How does an antibody grip a surface made mostly of loops, where greasy side chains lie among charged groups and exposed backbone? It has to cover nonpolar patches without burying polar atoms that lack a partner. The target here is a high-potential iron-sulfur protein from Endozoicomonas, possibly just one domain of it.

Target: MDRRRFMQLGLACGLIPLVSLDSKAAPAPTGEVQEDEPQAQGLNYVKKASDASKNSKYVAGSTCQNCMFFQADKNNGCTLFGGRKVEEGGWCVAWAPKPK

Starting antibody Fv: VH: EVQLVESGGVVVQPGGSLRLSCAASGFTFRRRVMSWVRQAPGKGLEWVSLILPHSGLTYYADSVKGRFTISRDNSKNSLYLQMSSLRAEDTALYYCASRGKYGSGEFTPDSDVWGKGTTVTVSS VL: DIQMTQSPSSLSASVGDRVTITCQASQVINKNLNWYQQKPGKAPKLLIYDASSLHTGVPSRFSGSGSGTDFTFTISSLQPEDIATYYCQQNYNLPVTFGPGTKVDIK

Folding the sequences together gives this model.
Amino acid sequence: MDRRRFMQLGLACGLIPLVSLDSKAAPAPTGEVQEDEPQAQGLNYVKKASDASKNSKYVAGSTCQNCMFFQADKNNGCTLFGGRKVEEGGWCVAWAPKPK
Amino acid sequence: EVQLVESGGVVVQPGGSLRLSCAASGFTFRRRVMSWVRQAPGKGLEWVSLILPHSGLTYYADSVKGRFTISRDNSKNSLYLQMSSLRAEDTALYYCASRGKYGSGEFTPDSDVWGKGTTVTVSS
Amino acid sequence: DIQMTQSPSSLSASVGDRVTITCQASQVINKNLNWYQQKPGKAPKLLIYDASSLHTGVPSRFSGSGSGTDFTFTISSLQPEDIATYYCQQNYNLPVTFGPGTKVDIK
């Protein structure tokens, strides 16, 4: 169907979800961090800390809840994920103890 | 009382190596995200690298990956940038920077404490 | 990488004028945007964090707004000491990136 299919000039295709403004095929992630995201994979993020027990950087008892980057007062956000929500019982290799 | 002091900037030939240092005082260095940011003459700010506290994980701008290595020594309250395979475009004033203490943002990669910078010139 | 743009690249205004600088991110960064002031020969100084929060000791004539991809920095009444270059910076994802800067001069 390579005929004269024109979709220029904002002449809405009508029901285009995709043509939307943001033509970047992959918009920035929002919402809760998922384990399969590239940045989460780069930090070996797991939603359940027990799944990290074989990681050489894992310390027993470490979770997002007691991590210095965790923001309980900001909807359980993590500053290393742009403030996106993480699981309190999760963990990643960037874990550091909360000051106190 | 919070202070960051960079040193080690000199004139160096292309392909050469150089190590920059940053001495920190007046805050709990071991708890901070530490960064290097550079500014070429007459140009804007360019983030170069950062290193996380505790884990020691490091991150680099694409322009320096494989050539620069950031490191820290918490016992000396010091941050380092080892530069190799230097190019003319690496000529810049290099700042050491971090988020200051206290407040919700103190562990973020943004910065409100800066040194005066140390100048690196890569010239034949 | 998240690319940041700024507009205008430079401007001149009179003392007392309202100055507005815009910053745009190549993808959604929520409110993870900072504004820095750099006076000639000096290190940058953080003015605004989290898009709209004024850093300690910063005069109230400075303000910021925006969320998502479009952000605005405003000086409500330009003063002679505000001659500087202003940079936006995202801290949503690594690598951290700065805008190209906006140079502000007095007419």

All structures and binding outcomes below are computed predictions, and none has been measured. Numbering is sequential along each chain. Antibody residues are marked heavy or light, and unmarked residues are the target's. Each variant is built on and compared with the working design, the best so far.

## Heavy 55

What does heavy p.Ser55Asp do in CDR-H2?

Result: It is predicted to be severely damaging. Heavy Ser55 rests against Ala94, whereas the variant has no reliable pose. A larger, charged group may fit poorly beside this nonpolar residue.

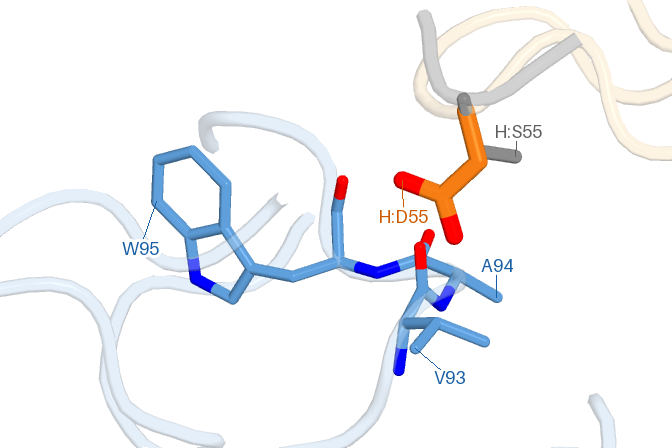
Heavy p.Ser55Asp, overlaid on the earlier pose near Val93, Ala94 and Trp95, with the old side chain gray, the new orange and target residues blue. These views use one predicted model apiece and draw its polar contacts as dashes; only those that persist from model to model count as bonds in the text.

## Light 93

How does CDR-L3 respond to light p.Asn93Asp?

Result: Predicted binding is reduced. Light Asn93 grazes Gln39, while the aspartate forms a salt bridge with Arg4 in a shifted pose. The charge pair may not repay the cost of shedding water and moving the interface.

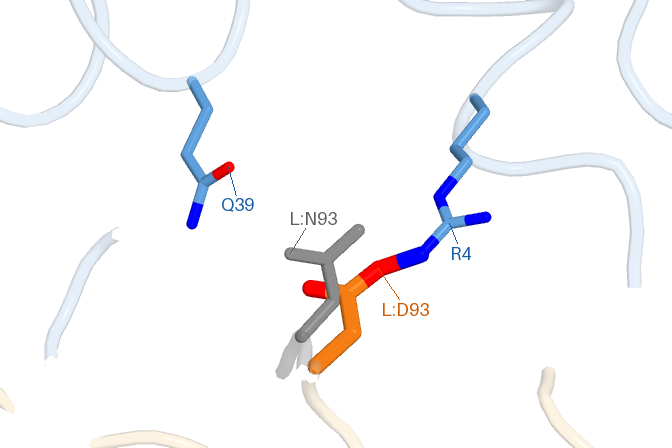
Light p.Asn93Asp with Arg4 and Gln39.

## Light 92

What follows from removing a hydroxyl with light p.Tyr92Phe?

Result: The variant comes out ahead in the prediction and becomes the working design. Light Tyr92 hydrogen-bonds to the backbones of Pro29 and Gly82 and leans on Gly82. The phenylalanine instead lies against Arg84 as the pose moves. Those hydrogen bonds appear dispensable, though the contacts leave the gain unexplained.

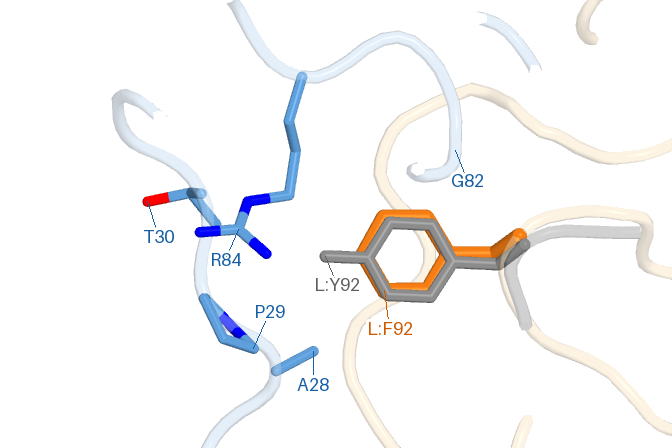
Light p.Tyr92Phe with Ala28, Pro29, Thr30, Gly82 and Arg84.

## Heavy 55

How does the nonpolar mutation heavy p.Ser55Leu fare?

Result: Predicted binding is greatly reduced. The pose changes, and the leucine meets Lys57 in place of Ala94. Since aspartate also does badly, limited room is a likelier explanation than charge alone.

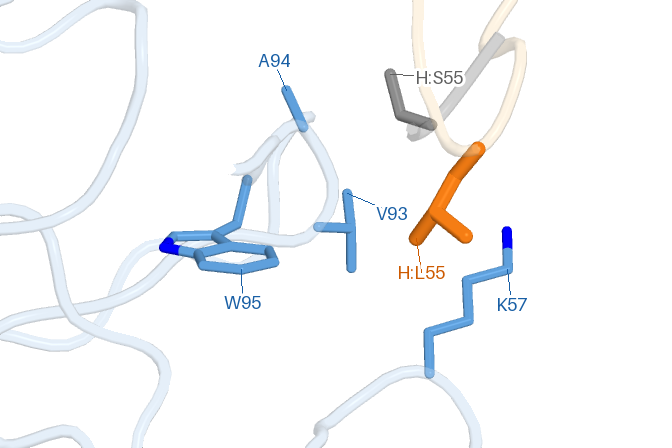
Heavy p.Ser55Leu with Lys57, Val93, Ala94 and Trp95.

## Light 31 and 95

What happens with light p.Lys31Asp/p.Pro95Ser?

Result: The pair is predicted to be advantageous, and both mutations are carried forward. Neither position touches the target consistently, before or after. The pose adjusts, bringing light Val28 against Pro27 while heavy Phe107 leaves Phe69 and heavy Thr108 leaves Thr79. An indirect effect of charge or loop flexibility is plausible, but neither mutation can be credited alone.

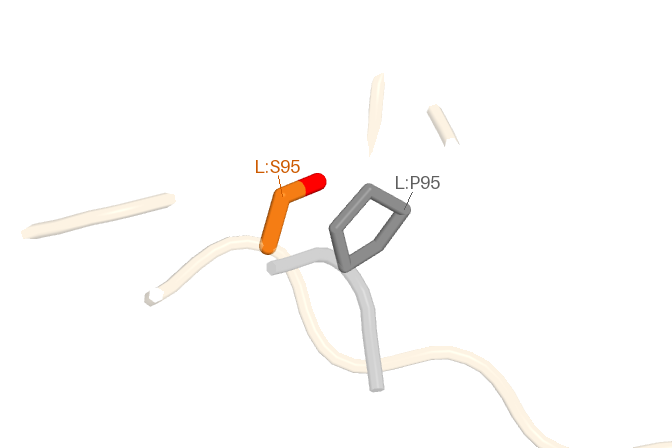
Light p.Pro95Ser, with no target residue near enough to draw.

## Light 92

What if light p.Phe92Tyr restores the hydroxyl?

Result: Predicted binding is essentially unchanged, so phenylalanine stays. By now light Phe92 touches Ala28 and Gly82, with a backbone hydrogen bond to the latter; tyrosine keeps only the packing on Gly82. The earlier preference for phenylalanine seems to depend on its surroundings.

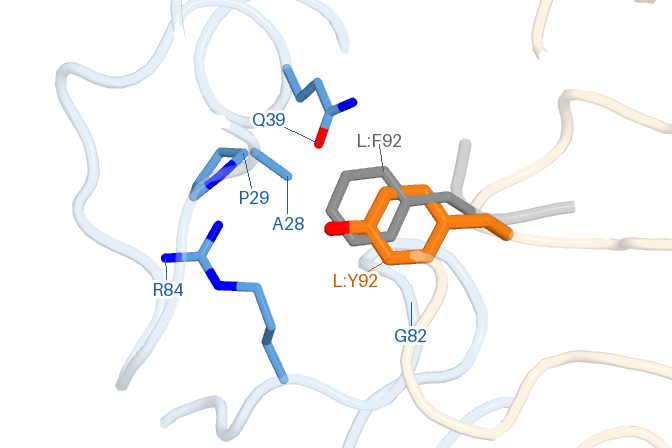
Light p.Phe92Tyr with Ala28, Pro29, Gln39, Gly82 and Arg84.

## Heavy 102

What does heavy p.Tyr102Phe do in CDR-H3?

Result: It is predicted to be tolerated, without benefit, and is not kept. In a shifted pose the ring trades Phe69 for Leu80, and its backbone hydrogen-bonds to Thr79. One nonpolar partner seems to substitute for another.

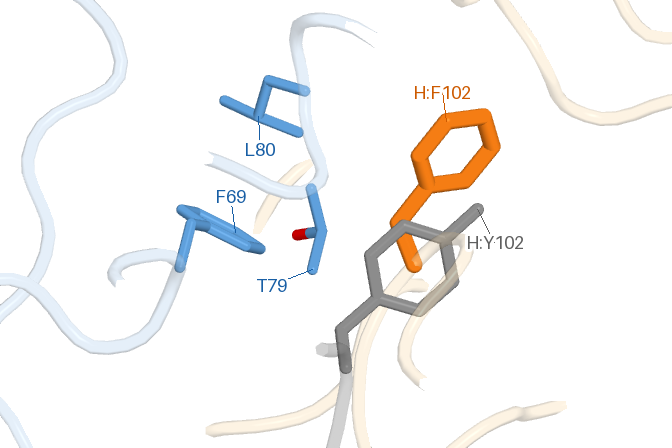
Heavy p.Tyr102Phe with Phe69, Thr79 and Leu80, the old binder overlaid on the new pose.

## Heavy 31

How does reversing a CDR-H1 charge with heavy p.Arg31Asp play out?

Result: Predicted binding stays about level, and arginine remains. Both side chains lie against Pro99, suggesting that this contact depends little on the sign of the charge.

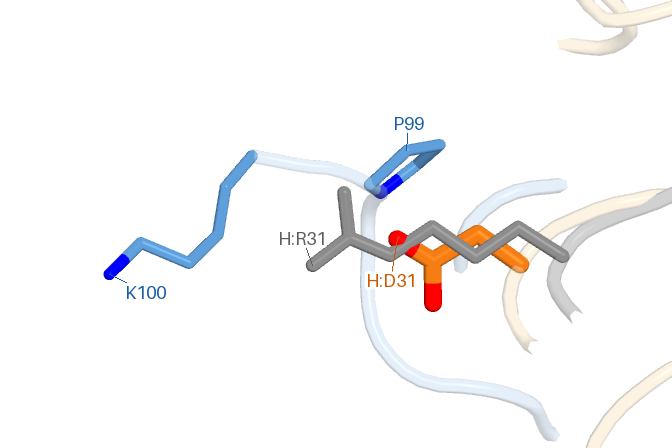
Heavy p.Arg31Asp with Pro99 and Lys100.

## Heavy 33 and 102

What comes of heavy p.Val33His/p.Tyr102Phe?

Result: The combination is predicted to impair binding. Both original residues press on Phe69. After the pose shifts, heavy His33 has no lasting contact and heavy Phe102 only brushes Thr79 and Leu80. Because the phenylalanine is tolerated alone, suspicion falls on the larger, more polar histidine, at least in this pairing.

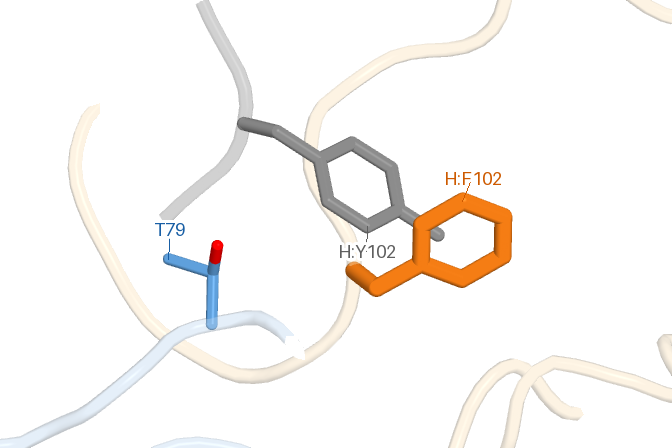
Heavy p.Tyr102Phe in the double variant with Thr79, the old binder overlaid on the new pose.

## Heavy 31

What about the small, neutral side chain of heavy p.Arg31Thr?

Result: The prediction shows no real change, and the working design stands. Threonine still reaches Pro99 despite a shift in pose, so arginine's length seems unnecessary.

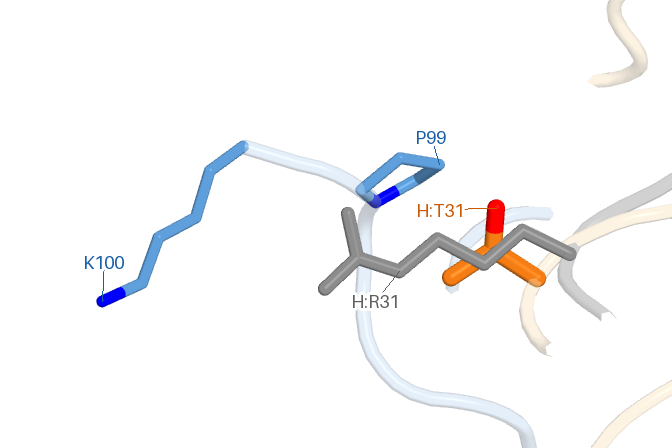
Heavy p.Arg31Thr with Pro99 and Lys100.

## Heavy 52

What is the effect of shortening a side chain with heavy p.Leu52Val?

Result: The variant comes out behind in the prediction. Heavy Leu52 lightly touches Phe69, Leu80 and Ala94. Valine settles against Phe69, but the pose moves, separating heavy Pro53 from Phe69 and heavy Ser55 from Ala94. Leucine may be a spacer that seats its neighbours.

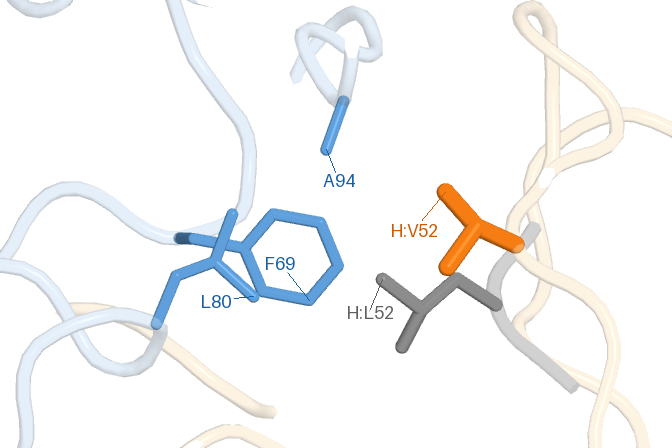
Heavy p.Leu52Val with Phe69, Leu80 and Ala94.

## Light 94

How does the interface take the ring of light p.Leu94Phe?

Result: Predicted binding is reduced. Light Leu94 skims Leu43 and Leu80, whereas phenylalanine packs against Phe69 and Leu80. In the altered pose, heavy Pro53 loses Phe69 and light Phe92 loses its backbone bond to Gly82. The ring may make its contacts at other residues' expense.

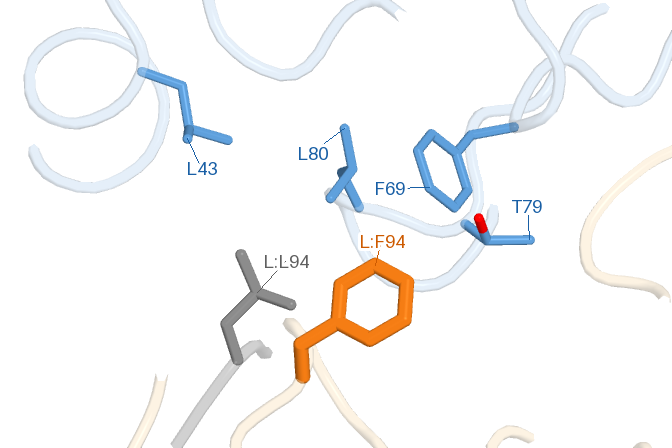
Light p.Leu94Phe with Leu43, Phe69, Thr79 and Leu80.

## Heavy 57

What does heavy p.Leu57Tyr bring to CDR-H2?

Result: It is predicted to be damaging. Leucine covers Val93 and Ala94; tyrosine keeps Val93 but exchanges Ala94 for Leu43. The pose shifts and heavy Val33 loses Phe69, suggesting that a compact aliphatic group fits this patch better.

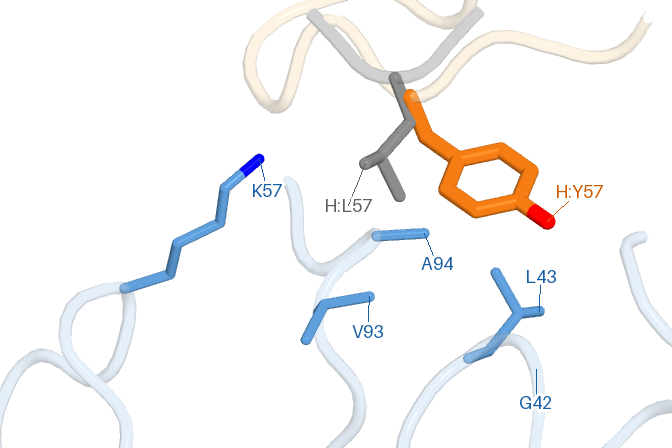
Heavy p.Leu57Tyr with Gly42, Leu43, Lys57, Val93 and Ala94.

## Heavy 53 and 54

How do the adjacent mutations heavy p.Pro53Gly/p.His54Tyr fare?

Result: The variant falls far behind in the prediction. Tyrosine retains histidine's contacts with Trp95, Ala96 and Pro97, but glycine loses proline's hold on Met68 and Phe69, and the pose moves. Lost packing and a floppier loop could explain this, although neither mutation is tested separately.

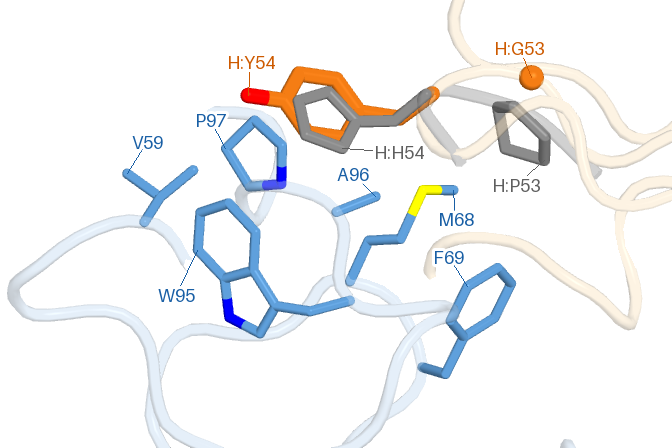
Heavy p.Pro53Gly/p.His54Tyr with Val59, Met68, Phe69, Trp95, Ala96 and Pro97.

## Heavy 59

What changes with heavy p.Tyr59Leu?

Result: The mutation is predicted to impair binding. Tyrosine only just reaches Leu43, and leucine makes no stable contact. Nearby, light Asn93 gains contacts with Phe81 and Gly82 while light Phe92 loses its bond to Gly82. These exchanges do not clearly account for the decline.

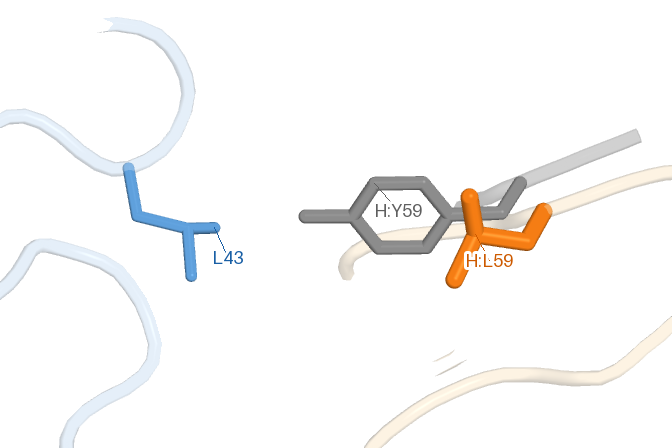
Heavy p.Tyr59Leu with Leu43.

## Heavy 31

What does an aromatic ring do in heavy p.Arg31Tyr?

Result: Predicted binding is improved, and the mutation is kept. Tyrosine lies on Pro99 as arginine does, and a flat aromatic face may suit the proline ring better than arginine, aspartate or threonine. Heavy Tyr102 also gains Met68, and heavy Gly103 and Ser104 form backbone hydrogen bonds with Met68 and Phe70, though light Phe92 loses its bond to Gly82.

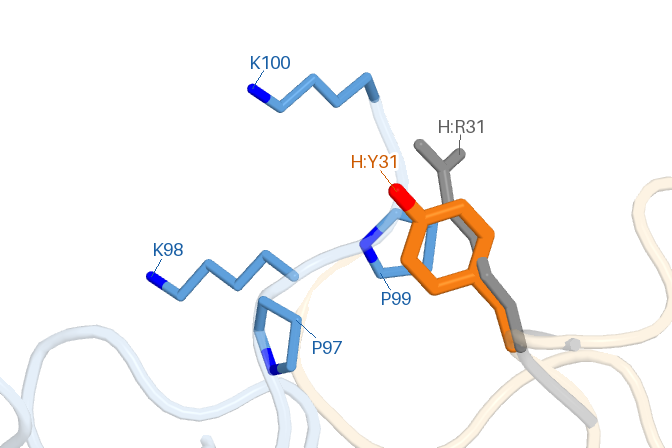
Heavy p.Arg31Tyr with Pro97, Lys98, Pro99 and Lys100.

## What this target wants

The best design overall combines heavy p.Arg31Tyr with light p.Lys31Asp/p.Tyr92Phe/p.Pro95Ser. Its predicted binding is far better than the starting antibody's, and its interface is modelled with confidence.

Final design: VH: EVQLVESGGVVVQPGGSLRLSCAASGFTFRYRVMSWVRQAPGKGLEWVSLILPHSGLTYYADSVKGRFTISRDNSKNSLYLQMSSLRAEDTALYYCASRGKYGSGEFTPDSDVWGKGTTVTVSS VL: DIQMTQSPSSLSASVGDRVTITCQASQVINDNLNWYQQKPGKAPKLLIYDASSLHTGVPSRFSGSGSGTDFTFTISSLQPEDIATYYCQQNFNLSVTFGPGTKVDIK

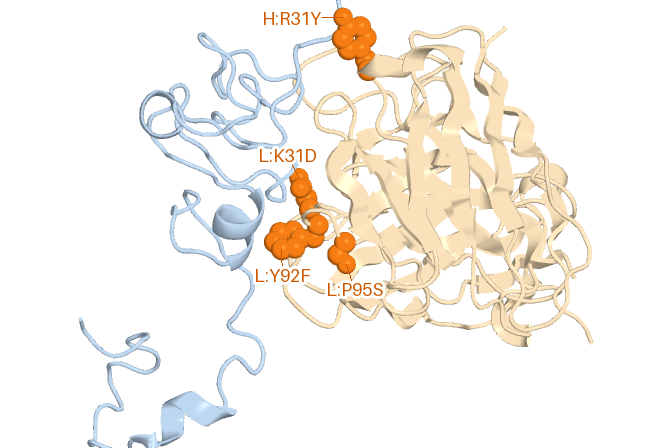
The final complex, with the target pale blue, the binder pale orange and side chains that differ from the start as orange spheres.

The predictions favor nonpolar cover for Met68 and Phe69, supplied by heavy Val33, Pro53 and an aromatic ring at heavy 102. Along the stretch from Val93 to Pro99, they favor leucine at heavy 57, a small serine at heavy 55 and tyrosine at heavy 31, with heavy His54 lying across Trp95 to Pro97.

On the light chain, they favor an aromatic residue at 92 beside Gly82, neutral asparagine at 93 by Gln39, and leucine at 94 against Leu80, together with the paired mutations at light 31 and 95. Polar support comes from heavy Gly103 and Ser104 and from the salt bridge between light Asp50 and Lys74, though none of these is tested by mutation.

The predictions argue most strongly against enlarging heavy 55 or replacing heavy Pro53 and His54 together. They also disfavor larger rings at heavy 57 and light 94, and trimming heavy Leu52 or Tyr59. A new salt bridge or extra packing is no assurance of better predicted binding when the rest of the interface moves with it.